Designing a minibinder against a Fluviicola DUF1456 family protein

A phenylalanine on a target helix is the most distinctive residue of this site, lying between a small nonpolar patch and several charged side chains. The target is a DUF1456 family protein from Fluviicola, possibly just one domain of it, and the binder is a 72-residue minibinder. All structures and outcomes here are computed predictions, and none comes from an experiment.

Target sequence: MENNYIFYKLRKIYQWDEEKIGNLFKSVEFIVSPLDIFAWMKQEQYEGFKEMPDQPLAALLNGFIVERRGLQDGKIPIAEEKLTNNIIFRKLRIALNFKDDDIIETLKKADIRIGKPELNAFFRDPKHAHYRICGDQFLRNFLRGLQLESYKNQK

Starting binder: FEETLNPEQREYYRRFREEMAEFGRRHGYKNTESVAKYMALGWIELREKGLSPEEAFREVSNFVLSALESDQ

Here is the predicted structure of the unmutated complex.
């Protein structure tokens, strides 16, 4: 899935402005060009658009984890040079402190049903026999579920 | 932040702030001070790459304003 789309959805779901984005990167000591942040915000048809690389997105998600959960043993999480939807999904699960049932309820809001064995397959070691690749549409629906939860803030 | 800037940087930062204040009024955009700060940092980066002060100003202004308009 395109990293720029994930960046866009997270900014909209959590209403992150440029200062917040910068602070998330700073919290994990990841140096970014101010202009790259704006290049990643652009839609693809605009001049100056840049595809967001994997490592900046991994760092941003790590900053989100640190903001929500704090540093583990005072250590800054490593920003992966390569991302998969499975890694992105795992980072989101950690940042949100979601249990299996929380994820199932989020997906249900986006009209997606999944059982715990299938869900857990996304989080297994990639070498495990039951490891499953997280598809783009599945991750899109999880983000949609998160967005719907933020709008339906409980009455 | 402004205290960390030299006189030329402060002049262009003020220009970015004025530009963003107008943009915010026209589009209802609220975090204009944060954006202006990042525009000034981007300007500094382009200056280090050899652009003249006015070239860097135009590049940063066009680049950032179009990104915000794209983002709605």
């Amino acid at each position: 899935m395109e990293n720029n789309y994930i960046f866009y959805k997270l900014r909209k779901i959590y209403q992150w402005d440029e200062e917040k984005i910068g602070n998330l990167f700073k919290s994990v000591e990841f140096i970014v060009s101010p202009l790259d942040i704006f290049a990643w915000m652009k839609q693809e048809q605009y001049e100056g658009f840049k595809e967001m690389p994997d490592q900046p997105l991994a760092a941003l998600l790590n900053g989100f984890i640190v903001e929500r959960r704090g540093l583990q043993d005072g250590k800054i999480p490593i920003a992966e040079e390569k991302l998969t939807n499975n890694i992105i999904f795992r980072k989101l699960r950690i940042a949100l402190n979601f249990k299996d049932d929380d994820i199932i309820e989020t997906l249900k809001k986006a009209d997606i049903r999944i059982g715990k064995p299938e869900l857990n397959a996304f989080f297994r070691d990639p070498k495990h026999a039951h490891y499953r690749i997280c598809g783009d549409q599945f991750l899109r629906n999880f983000l949609r579920g998160l967005q719907l939860e933020s709008y339906k803030n409980q009455k | 932040f402004e205290e960390t800037l030299n006189p030329e940087q402060r002049e262009y930062y003020r220009r970015f702030r004025e530009e963003m204040a107008e943009f915010g009024r026209r589009h209802g955009y609220k975090n204009t001070e944060s954006v202006a700060k990042y525009m000034a940092l981007g300007w500094i980066e382009l200056r280090e790459k050899g652009l003249s002060p006015e070239e860097a100003f135009r590049e940063v202004s066009n680049f950032v304003l179009s990104a915000l308009e794209s983002d709605q």

That phenylalanine is target F38, and at the start the binder surrounds it with V35 and Y38 from helix 2 and F63, V64 and A67 from helix 3. Nearby, binder L41 and L46 meet target P34 and L35, while binder D71 forms salt bridges with target R11 and K12. Each candidate is made from the best design so far, called the parent, and compared with it.

Given S70→G, the first candidate is expected to fall short of the parent in binding. Binder S70, near the end of helix 3, hydrogen bonds with target Q43 and rests against Y46. The glycine version cannot be placed reliably on the target, but losing the side chain and loosening the helix are plausible costs.

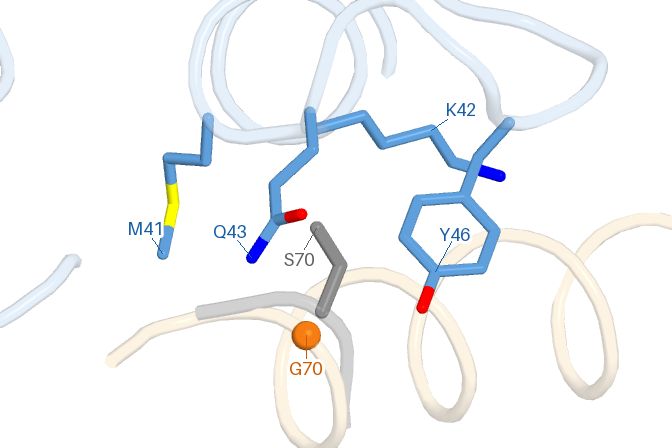
S70→G beside target M41, K42, Q43 and Y46, with the old side chain in gray, the new residue in orange and target residues in blue. Each close-up shows one of several predicted models, with close polar atoms joined by dashes; only those that persist from model to model count as bonds in the text.

With A67→Q, predicted binding drops sharply. Binder A67 in helix 3 tucks its methyl group against target F38 and K42. No trustworthy complex emerges for glutamine, which is probably too long and polar for such a close approach.

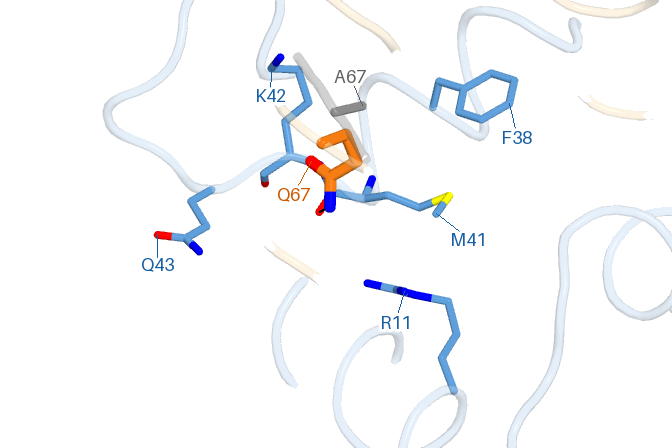
A67→Q with target R11, F38, M41, K42 and Q43.

Under V35→N, interaction with the target is predicted to be disfavored. Binder V35 in helix 2 lies against target E18 and F38. The candidate's binding mode is uncertain, though an amide seems a poor substitute for a compact hydrocarbon here, since burying it means stripping away its water.

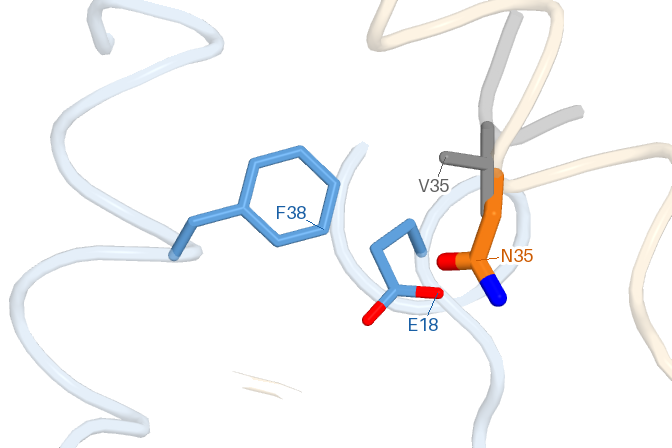
V35→N with target E18 and F38.

Given V35→M, the candidate is expected to bind less well than the parent. Methionine retains the nonpolar character that valine offers target E18 and F38, yet it yields no dependable structure of the complex. Hydrophobicity alone appears insufficient, and a long, flexible side chain may fit badly.

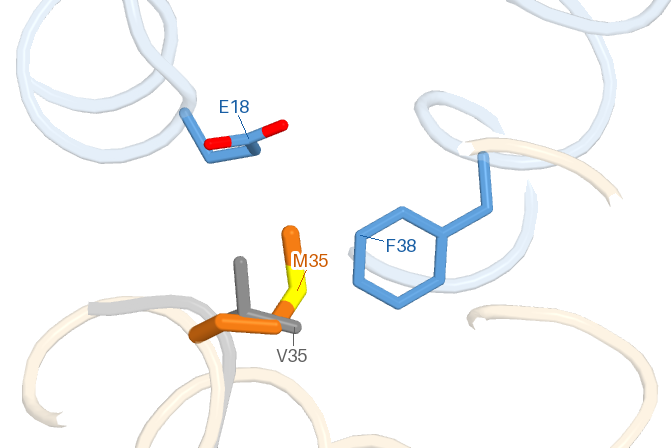
V35→M with target E18 and F38.

Next is Y29→R, and modelled binding rises. In this binder loop, tyrosine only grazes target E18, whereas arginine forms a salt bridge with it. Binder S34 also settles against target E19, while binder N31 loses its packing with D17. A long cationic side chain likely suits this acidic stretch of the target, and R29 is carried forward.

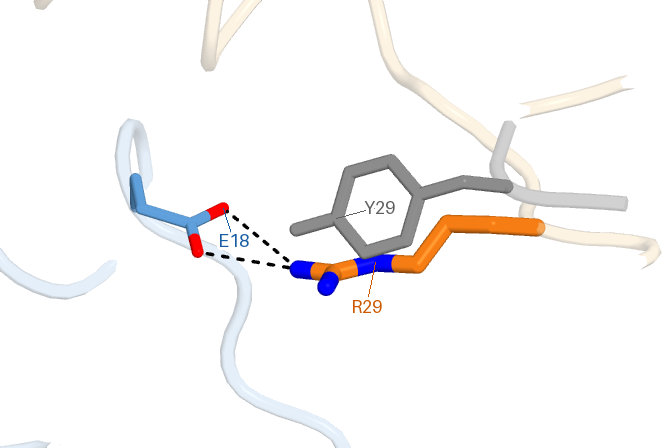
Y29→R with target E18.

Under V64→W, binding is computed to be strongly disfavored. Binder V64 in helix 3 sits directly against target F38. The tryptophan candidate has no well-defined placement, and the likeliest reading is that its bulky ring overfills a space suited to valine.

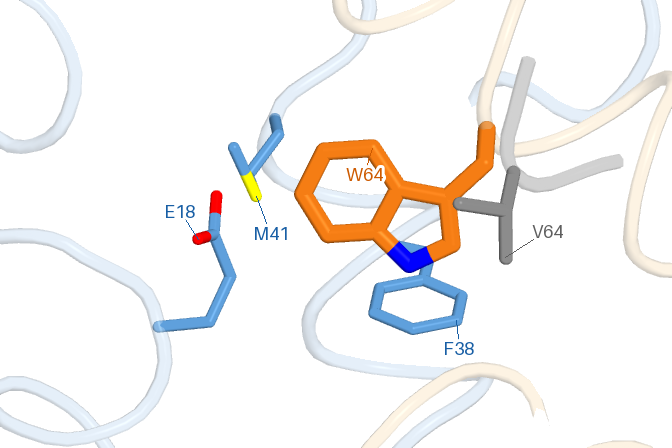
V64→W with target E18, F38 and M41.

Given G42→K, expected binding falls far below the parent's. Binder G42 in helix 2 only brushes target P34 and L35, which can look like room to grow. With lysine, however, the complex cannot be modelled with confidence. The absence of a side chain may be what lets the helices come close.

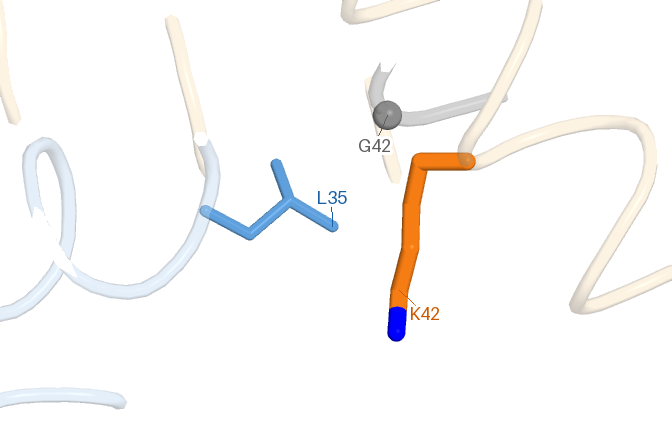
G42→K with target L35.

With S34→N, binding weakens in the prediction. Binder S34, early in helix 2, leans on target E19, and asparagine keeps that contact while adding a hydrogen bond. Elsewhere, packing is lost between binder Y38 and target I37, and between binder S70 and target Q43. The local gain may come at the expense of the overall fit.

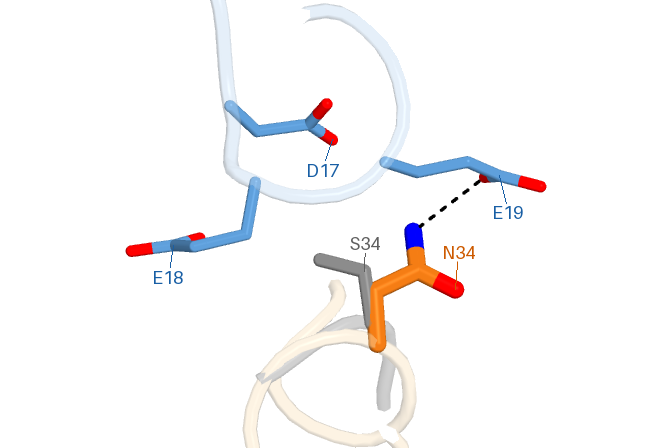
S34→N with target D17, E18 and E19.

Under L41→K, the predicted interaction is essentially unaffected. Both side chains reach from binder helix 2 to lie against target P34, so the hydrocarbon stem of lysine can apparently stand in for leucine. The parent keeps L41.

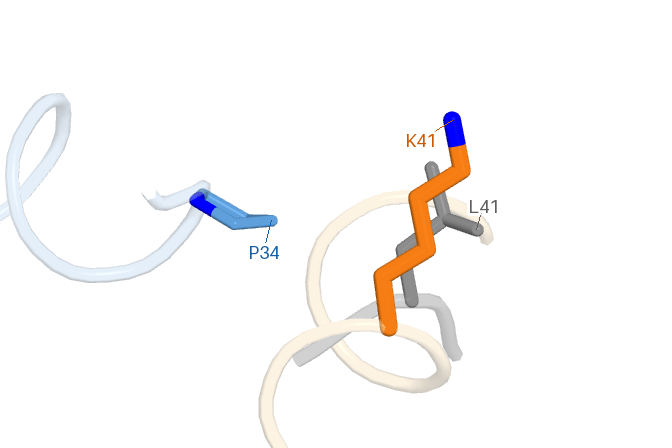
L41→K with target P34.

Given S70→G, now on the parent carrying R29, binding is expected to be weaker. Glycine retains the hydrogen bond from its backbone to target Q43. It loses serine's side-chain bond to the Q43 backbone and the packing against target K42, Q43 and Y46, suggesting that this small side chain does useful work.

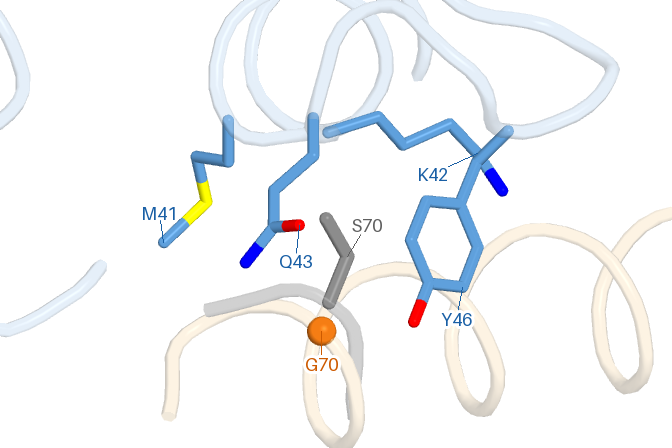
S70→G with target M41, K42, Q43 and Y46.

With V35→P, modelled binding rises greatly. Proline keeps valine's contact with target E18 but gives up F38. Neighboring binder S34 trades its packing against target E19 for D17 and gains hydrogen bonds to the backbone and side chain of E18. Proline is compact and nonpolar, a combination that asparagine and methionine lack, and it is often comfortable in the first turn of a helix. Its rigidity may hold S34 in a better position. P35 joins R29 in the parent.

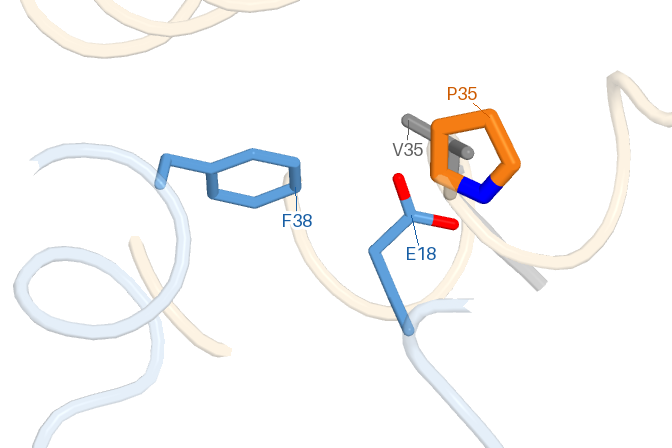
V35→P with target E18 and F38.

Under S66→D, binding is predicted to stay about the same. Binder S66 in helix 3 hydrogen bonds to target K42, whereas aspartate only skims K42 and Y46. No salt bridge forms despite the opposite charges, and the lost hydrogen bond seems to matter little. S66 stays.

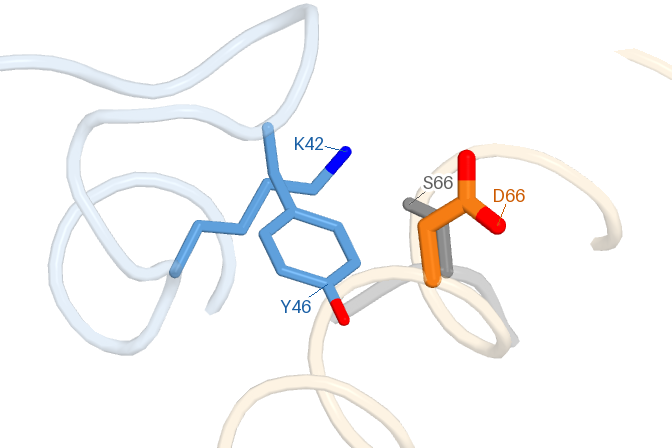
S66→D with target K42 and Y46.

Given F63→H, the candidate is expected to surpass the parent. Binder F63 in helix 3 lies across target L35, F38, A39, K42 and G48, and its backbone hydrogen bonds to K42. Histidine keeps all of this except G48 and adds side-chain hydrogen bonds to K42 and the backbone of L35, although binder S70 loses its packing against target Q43. A flat ring with polar nitrogens probably suits this mixed surface better than a purely nonpolar one. H63 is carried forward.

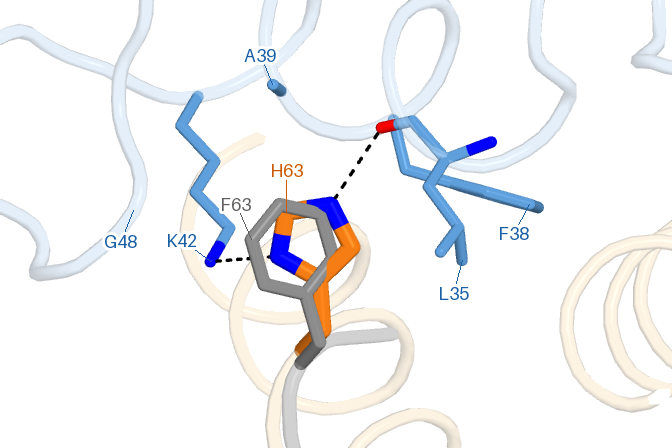
F63→H with target L35, F38, A39, K42 and G48.

With V64→L, computed binding drops. Leucine touches target F38 just as valine does, so the contacts do not explain the difference. Taken with the tryptophan result, it suggests that this binder position tolerates little extra bulk.

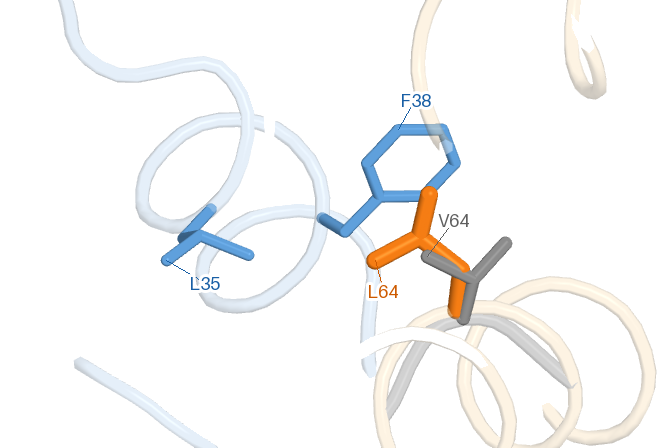
V64→L with target L35 and F38.

Under S66→V, the modelled interaction is about unchanged. In the current parent, binder S66 makes only glancing contact with target K42, Y46 and E47. Valine sits more closely against K42 and Y46 without apparent benefit, as might be expected at a tolerant edge position. The parent keeps serine.

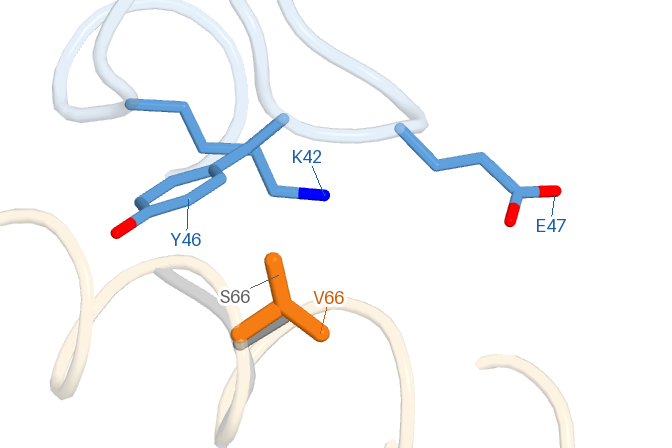
S66→V with target K42, Y46 and E47.

Given L68→K, the candidate is expected to bind far less well than the parent. Binder L68 in helix 3 lightly touches target E18, F38 and M41, and lysine finds no lasting partner on the target. Binder H63 and A67 both come away from target F38, and the backbone of binder S70 loses its hydrogen bond to target Q43. New contacts, from binder M39 to target F38 and from H63 to target G48, apparently fail to compensate. Leucine may help seat helix 3 despite making so little direct contact.

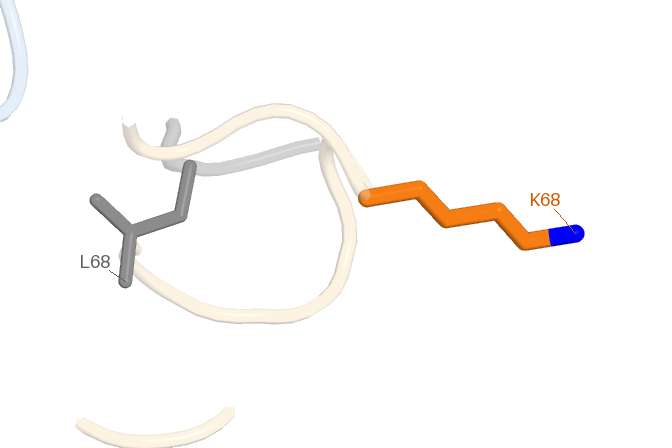
L68→K with the old binder laid onto the new pose and no target residue near enough to draw.

The best design overall is Y29→R/V35→P/F63→H, which has a confidently modelled interface and is predicted to bind far better than the starting binder.

Final binder: FEETLNPEQREYYRRFREEMAEFGRRHGRKNTESPAKYMALGWIELREKGLSPEEAFREVSNHVLSALESDQ

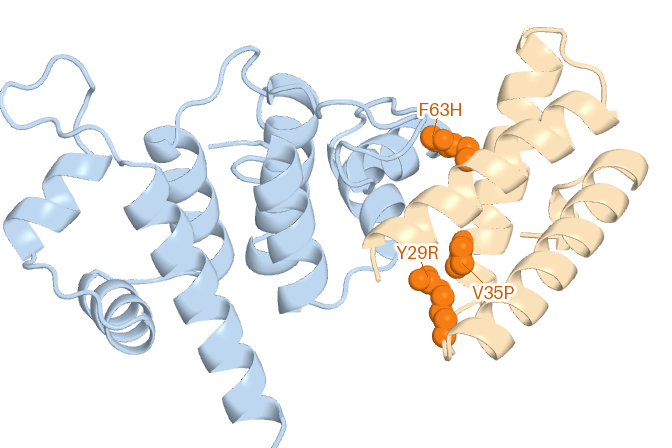
The whole final complex, with the target in pale blue, the binder in pale orange and the side chains of Y29→R/V35→P/F63→H as orange spheres.

For this target, the predictions favor a close fit around F38, with small nonpolar side chains at binder V64 and A67 and rings at Y38 and H63. Histidine is preferred to phenylalanine at 63, probably because it can both pack and hydrogen bond. Facing target D17, E18 and E19, they favor a positive side chain at binder 29, serine at 34 and proline at 35, and binder K37 also pairs with E19 in the final model. At the end of helix 3, binder S70 offers a hydroxyl to target Q43, and D71, which is never varied, pairs with target R11 and K12.

Binder positions 41 and 66 tolerate the mutations tried but gain nothing from them. The predictions argue against larger side chains at 42, 64 and 67, asparagine at 34, asparagine or methionine at 35, glycine at 70 and lysine in place of L68. Binder G42 and L68 deserve particular care, since they hardly touch the target and yet lysine at either is predicted to be very costly.